Antibody Fv variants against a Geobacter nucleoside phosphorylase

The target was pyrimidine/purine nucleoside phosphorylase from Geobacter sp.

Target sequence: MSEFNNVSVVKEANIYFDGKVTSRTVIFPDGSRKTLGVMLPGEYTFNTGSAELMEILSGEMTVVLPGSPDPVAIKGGEAFEVPENASFKVNVTAVSDYICSFL

Starting heavy (HC) and light (LC) chains, each numbered sequentially: VH: QVQLVQSGAEVKKPGASVKVSCKASGYNFKKSVIHWVRQAPGQGLEWMGRIIVGLDDTKYAPRLQDRVTMTRDTSTSTVYMELSSLRSEDTAVYYCARTNLDSGREEYWGQGTTVTVSS VL: DVVMTQSPLSLPVTLGQPASISCKSSQSLDSSYGYRSLNWFQQRPGQSPRRLIYEVSNRASGVPDRFSGSGSGTDFTLKISRVEAEDVGVYYCMQVGQLPLTFGQGTRLEIK

Predicted structure:
């Protein structure tokens, strides 16, 4: 079982799409952050400021990344990166557990 | 371009306080993580603490916790480090350093502020 | 507090030759999730420090590829493949895995 040690958890949740996508912010000792969250089945469009690494701990989705017209299938145990200042689409087909890191 | 400009040199007596400013210019002040690091003459670097600007969240080194306060003023894009009950061993160059809360790729340092504590 | 111990403390190097600096932590910096909590800094004479390496092995923006970092657990290394005149300065490791954040004592690199 993996875990983060020596972190602070922001008590207020991040809630998107009427609760279908949620996360909590975890702050590391140096002040950097990651978010841990859940996506319910559905279609979502996300925008990035900083580049992001999405690590999918469990679940199933397809992702359409900037500059590529073809969807990419992503399952639990896989990851994908999104460039900064970009938009990407996700079609979640099973409840998905994720970690978002900012690059 | 991100730039950190610190306030000028200070000379203080033991027991006084000093407040050093660090003005950030450029993008993403609210996403800034500002660390304060000091360096006594001829010595290495010592981490004093950090503030996450957008959350107003501070963590201080335990050795300094009773004497250090970090604050921010978002209207002027400035963070402050105040150190009280000064001692001669607090003589150092004080640096602010900025990283982005969301990105580990970039880190910018201020020019340093010399604080001299002498009787 | 996590104590960071660097060796050597003084490193005279011939121009064009490799250099290697060791940093050892008093506690493991490994994370069960792979969070890598060791940075390297360079301070040139008369200048503010700058970060060279973050998360053990990632070069910061604008850092030449002759600098590389490696390690895990308690043992970390900064390598310079071919030392140049501009590399003169003091090098610090810093652990960012637990509060308070702590630096090593520094390694002075000089051209002999």
């Amino acid at each position: 079982m993996s875990e983060f040690n020596n972190v602070s958890v922001v008590k207020e949740a991040n809630i998107y799409f009427d609760g279908k996508v949620t996360s909590r912010t975890v702050i590391f000792p140096d002040g950097s952050r990651k978010t841990l969250g859940v996506m319910l089945p559905g279609e979502y469009t996300f925008n990035t400021g900083s580049a992001e690494l999405m690590e999918i701990l469990s679940g199933e989705m397809t992702v359409v990344l900037p500059g590529s017209p073809d969807p990419v299938a992503i399952k639990g145990g896989e990851a994908f990166e999104v460039p900064e200042n970009a938009s990407f689409k996700v079609n979640v087909t099973a409840v998905s557990d994720y970690i978002c890191s900012f690059l | 371009q991100v730039q950190l400009v610190q306030s000028g040199a200070e000379v203080k007596k033991p027991g006084a306080s000093v407040k050093v400013s660090c003005k950030a210019s450029g993008y993403n002040f609210k996403k800034s993580v500002i660390h304060w690091v000091r360096q006594a003459p001829g010595q290495g670097l010592e981490w004093m603490g950090r503030i996450i600007v957008g959350l107003d969240d501070t963590k201080y080194a335990p050795r300094l916790q009773d004497r250090v306060t970090m604050t921010r003023d978002t209207s002027t894009s400035t963070v402050y480090m105040e150190l009280s009950s000064l001692r001669s061993e607090d003589t150092a160059v004080y640096y602010c350093a900025r990283t982005n809360l969301d990105s580990g790729r970039e880190e910018y340092w201020g020019q340093g502020t010399t604080v001299t504590v002498s009787s | 507090d996590v104590v960071m111990t660097q060796s050597p403390l003084s490193l005279p190097v011939t121009l064009g030759q490799p250099a290697s600096i060791s940093c050892k932590s008093s506690q493991s910096l490994d994370s069960s999730y792979g969070y890598r909590s060791l940075n390297w800094f360079q301070q040139r004479p008369g200048q503010s420090p700058r970060r060279l390496i973050y998360e053990v092995s990632n070069r910061a923006s604008g850092v030449p590829d002759r600098f590389s970092g490696s390690g895990s657990g308690t043992d970390f290394t900064l390598k310079i493949s071919r030392v140049e005149a501009e590399d003169v300065g003091v090098y610090y490791c810093m652990q960012v895995g637990q509060l308070p954040l702590t630096f090593g004592q520094g390694t002075r690199l000089e051209i002999k």

Every structure and binding outcome here was computed, not measured.

Variant 1. Binding with LC Y35L + LC L101I was predicted to worsen. In the starting design, LC Y35 (CDR-L1) lay against target F28, and LC L101 (CDR-L3) against target P29 and D30. The variant could not be placed reliably, so its contacts offered no explanation.

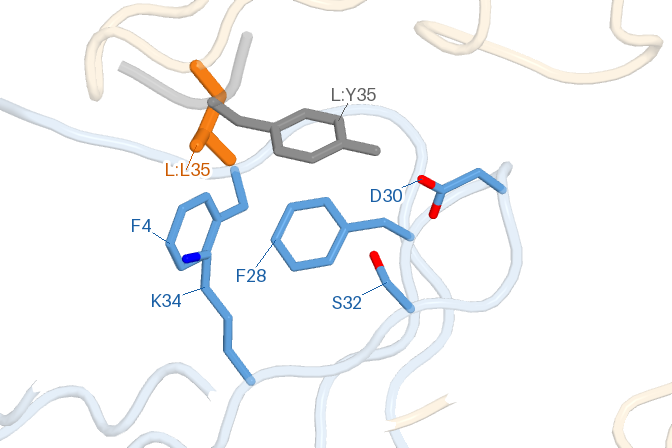
LC Y35L near target F28, D30 and K34, with the old side chain gray, the new one orange and target residues blue. These views use one predicted model apiece and draw its polar contacts as dashes; the text follows the consensus of the predictions, so the two can differ.

Variant 2. Should the binder carry HC T58I + LC V96T + LC G97Y, its affinity was expected to hold about steady. HC T58 had no stable contact, LC V96 rested on target D30, and LC G97 grazed target N6 and P29. The new pose was uncertain, and the starting design remained the current lead.

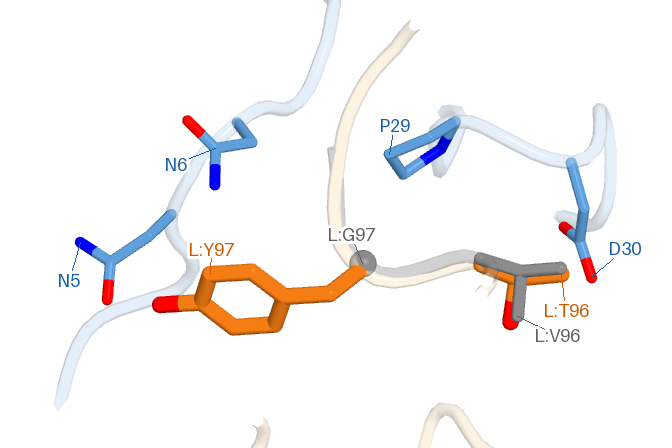
LC V96T + LC G97Y near target N5, N6, P29 and D30.

Variant 3. For HC L101Q + LC Q98V + LC L99W, the computed binding outlook was likely neutral. In CDR-H3, HC Q101 exchanged leucine's backbone hydrogen bond with target R33 for a bond to the target G31 backbone. Both LC replacements only brushed target N6 and P29, where the originals had packed. Gains and losses may have cancelled, and nothing was kept.

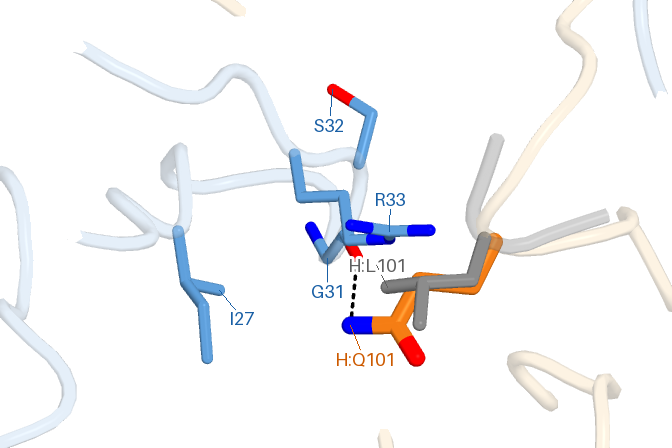
HC L101Q near target G31, S32 and R33.

Variant 4. HC L55Y + HC D102V, placed in the current lead, shifted predicted binding favorably. In CDR-H2, the larger HC Y55 packed against target I27, which leucine had scarcely reached. HC V102 gave up aspartate's salt bridge to target R33 and moved from target F102 to F28 as the pose shifted. Better hydrophobic packing may have outweighed the lost charge pair. Both replacements were carried forward.

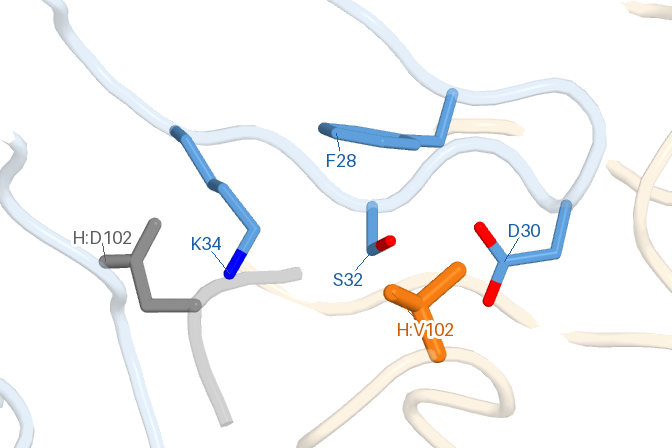
HC D102V near target F28, S32 and K34, with the old binder laid onto the new pose.

Variant 5. Following HC Y55L + HC L101E, the binder was predicted to bind more weakly. HC Y55 had covered target I27, while HC L101 had contacted target D30. Losing the aromatic ring may have mattered, but no dependable pose emerged to support that reading.

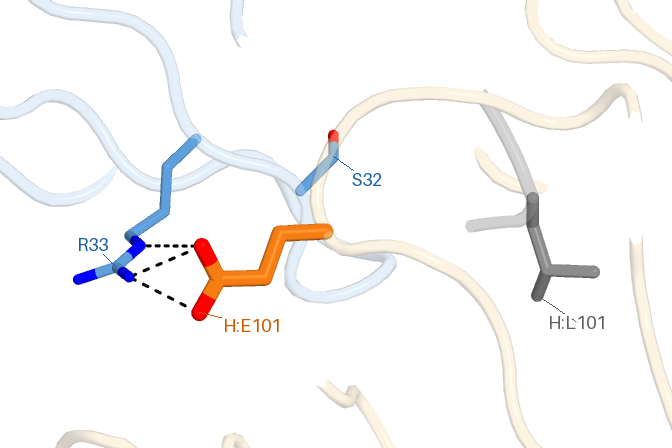
HC L101E near target S32 and R33, with the old binder laid onto the new pose.

Variant 6. Binding with HC V102N + LC G97Y was predicted to hold. In a shifted pose, HC N102 left target F28 for F102 and hydrogen-bonded to target R33 and S50. LC Y97 kept glycine's backbone bond to target N6. HC R50 lost its contacts with target P29, D30 and G31, possibly offsetting the gains. Neither replacement was kept.

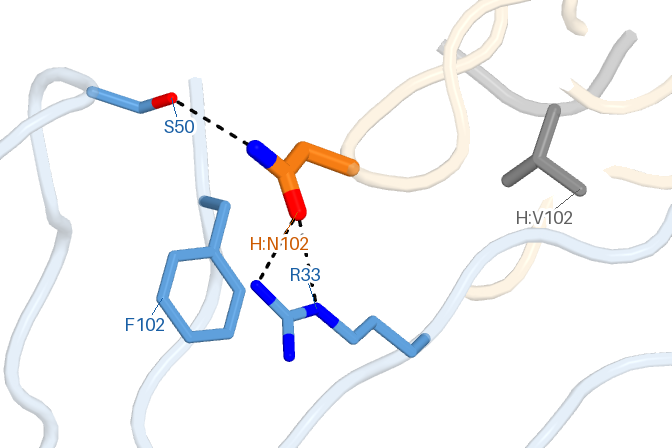
HC V102N near target R33, S50 and F102, with the old binder laid onto the new pose.

Variant 7. With the binder carrying HC L101E + HC S103N + LC G97Y, affinity was expected to stay about level. HC E101 moved from target D30 to S32 without forming a salt bridge. HC N103 traded serine's hydrogen bond to target K34 for contact with target L103, and LC Y97 retained the backbone bond to target N6. The current lead stood.

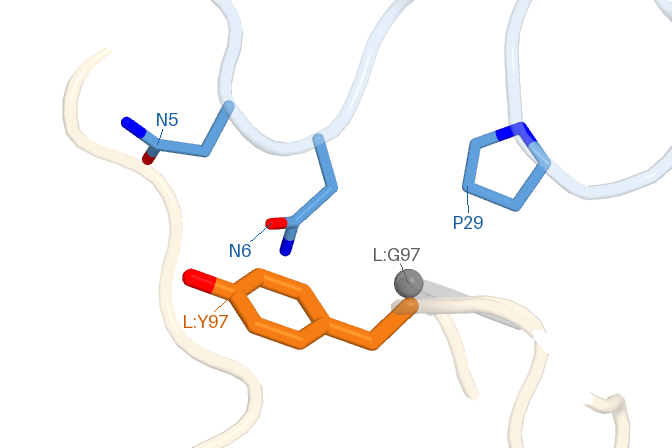
LC G97Y near target N5, N6 and P29.

Variant 8. For HC L101E + HC V102N + LC G97Y, the computed outlook was likely positive. HC E101 left target D30 to form both a backbone hydrogen bond and a salt bridge with target R33. HC N102 exchanged target F28 for S50 and F102, while LC Y97 still bonded to target N6. Only the glutamate distinguished this from variant 6, suggesting that its charge pairing helped in this setting. All three replacements were adopted.

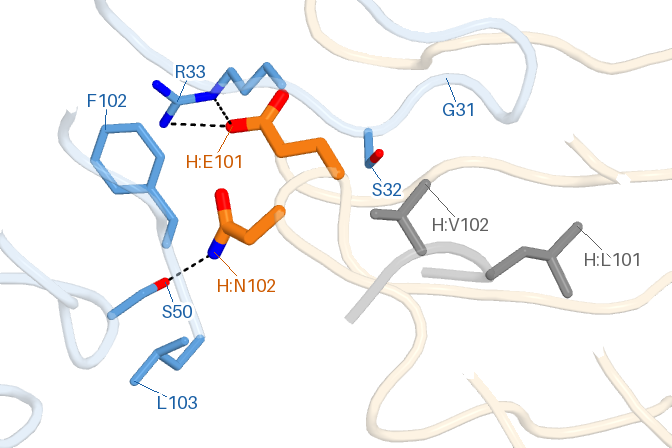
HC V102N + HC L101E near target R33, S50 and F102, with the old binder laid onto the new pose.

Variant 9. HC R50T + HC E101K, introduced into the current lead, shifted modelled binding unfavorably. The shorter HC T50 lost arginine's contact with target G31. HC K101 kept the backbone bond to target R33 but put a positive charge beside it in place of the salt bridge. Repulsion was a plausible cause, though either replacement could have contributed.

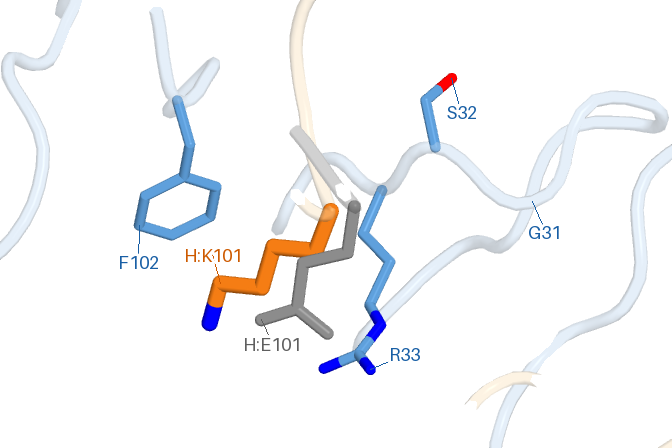
HC E101K near target S32, R33 and F102.

Variant 10. Following HC Y55L + HC N102D + LC V96T, predicted binding was weaker. HC L55 only skimmed target I27, where tyrosine had packed. HC D102 kept asparagine's contacts and added a salt bridge to target R33, and LC T96 stayed on target D30. The added charge pair apparently could not make up for losses such as the aromatic packing.

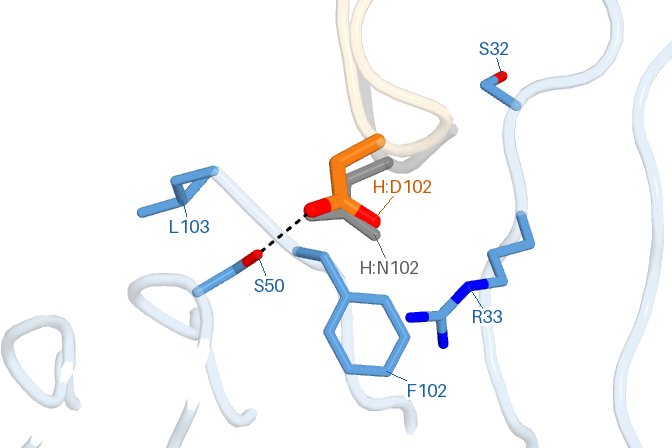
HC N102D near target R33, S50 and F102.

Variant 11. Binding with LC S31Q + LC V96T was predicted to improve. In CDR-L1, LC S31 had hardly reached target E3 and N5. The longer glutamine lay against target F4, N5 and F28 and hydrogen-bonded to the N5 backbone. LC T96 sat on target D30 as valine had, making glutamine the likelier contributor, although it was not tested alone. Both were carried forward.

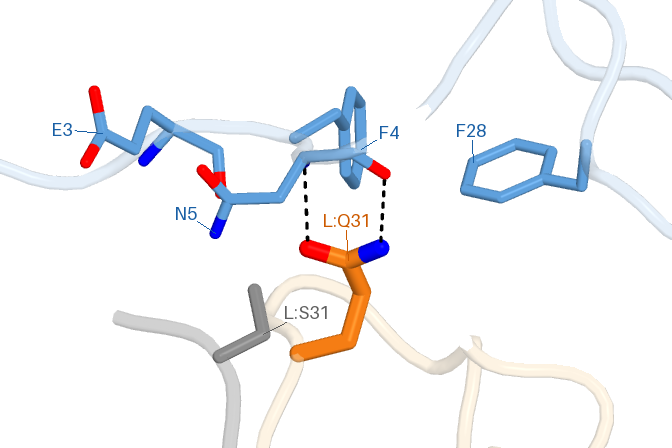
LC S31Q near target E3, F4, N5 and F28.

Variant 12. Should the binder carry HC E101Y + HC R105D + LC S32W, its affinity was expected to fall. HC Y101 lost the salt bridge to target R33, and HC position 105 had no stable contact either way. LC W32 exchanged serine's bond to the target E3 backbone for contacts with target S2, F4, L57 and I99, while LC Q31 lost its packing against target F4 and N5. The missing charge or crowding by tryptophan could have been responsible.

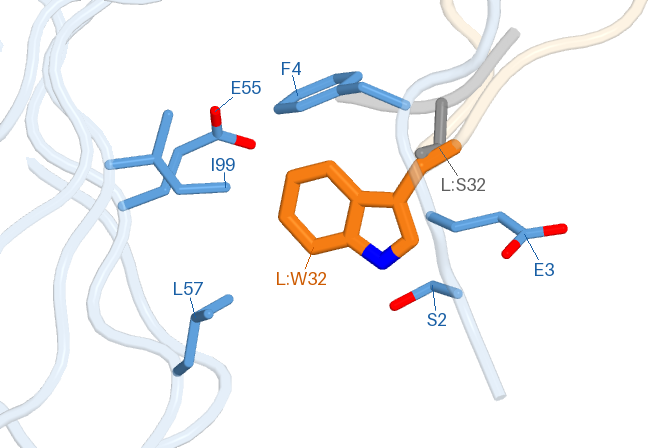
LC S32W near target S2, F4, L57 and I99.

Variant 13. For HC T58I + HC S103N + LC S37A, the computed outlook was likely positive. None of the old residues had a stable target contact, and of the new ones only HC N103 grazed target S32, F102 and L103, so direct contacts did not explain the gain. Elsewhere, HC R50 bonded to the target P29 backbone, HC Y55 reached target V10, and LC Y35 bonded to target D30, suggesting an indirect effect. All three replacements were kept.

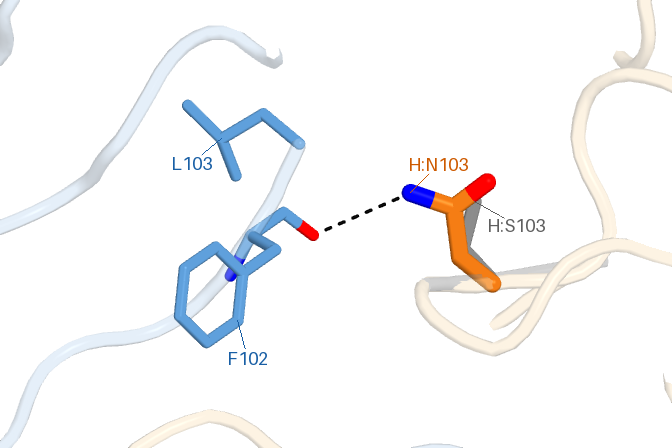
HC S103N near target F102 and L103.

Variant 14. HC E101L + HC N103P, placed in the current lead, shifted predicted binding unfavorably. HC L101 preserved the backbone bond to target R33 but not the salt bridge. HC P103 settled against target L103, while neighboring HC N102 lost its contacts with target S50 and F102. Proline may have distorted the loop, compounding the loss of charge.

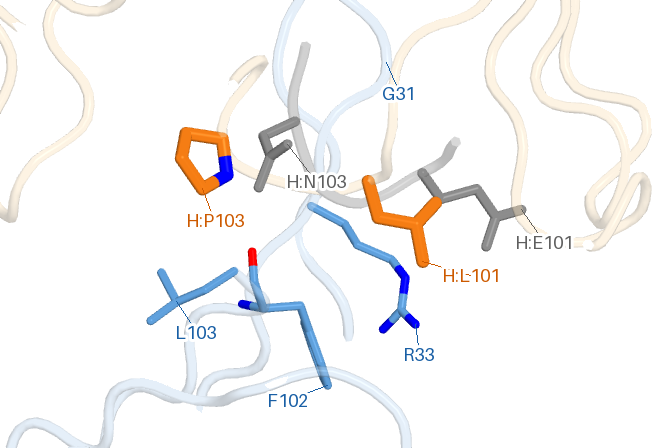
HC E101L + HC N103P near target R33, F102 and L103.

Variant 15. Following HC E101L + HC N102D + LC T96V, the binder was predicted to bind more weakly. The salt bridge to target R33 moved from HC position 101 to 102, and LC V96 kept threonine's contact with target D30. The two sites seemed not to be interchangeable for an acid, although the LC replacement may also have mattered.

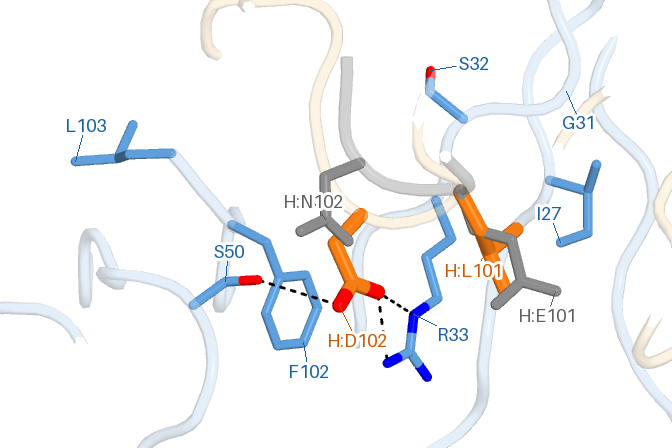
HC N102D + HC E101L near target R33, S50 and F102.

Variant 13 was the best design overall, with a confidently modelled interface and far better predicted binding than the start. It carried HC L55Y + T58I + L101E + D102N + S103N and LC S31Q + S37A + V96T + G97Y.

Final sequences: VH: QVQLVQSGAEVKKPGASVKVSCKASGYNFKKSVIHWVRQAPGQGLEWMGRIIVGYDDIKYAPRLQDRVTMTRDTSTSTVYMELSSLRSEDTAVYYCARTNENNGREEYWGQGTTVTVSS VL: DVVMTQSPLSLPVTLGQPASISCKSSQSLDQSYGYRALNWFQQRPGQSPRRLIYEVSNRASGVPDRFSGSGSGTDFTLKISRVEAEDVGVYYCMQTYQLPLTFGQGTRLEIK

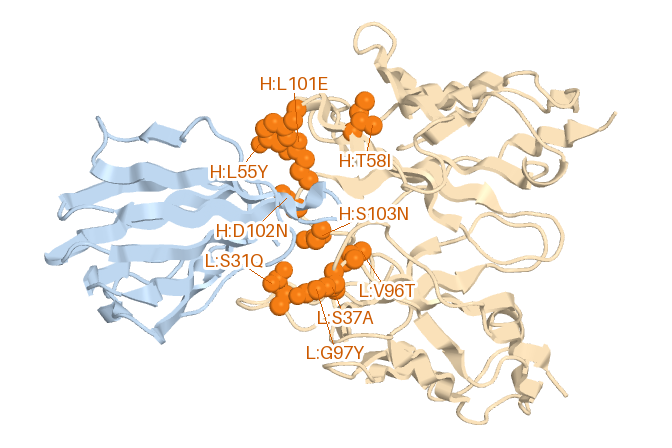
The whole final complex, with the target pale blue, the binder pale orange and side chains that differ from the start as orange spheres.

The predictions favored a binder that surrounded the target stretch from I27 to R33. In CDR-H3, they favored glutamate at HC 101 to pair with target R33, beside a neutral amide at HC 102 to reach target S50 and F102. They also favored an aromatic ring at HC 55 over target V10 and I27, and a long polar side chain at LC 31 against target F4, N5 and F28. The retained HC V33, H35, R50 and I52 and LC Y35, L99 and L101 enclosed the target P29–G31 turn, while LC Y33 covered target F4, L57 and I99.

Because replacements came in groups, most preferences at single positions remained inferences. With that caveat, the predictions argued against replacing HC E101 with a positive or uncharged residue, moving its acid to HC 102, shrinking HC Y55 or LC Y35 to leucine, or placing tryptophan at LC 32 or proline at HC 103.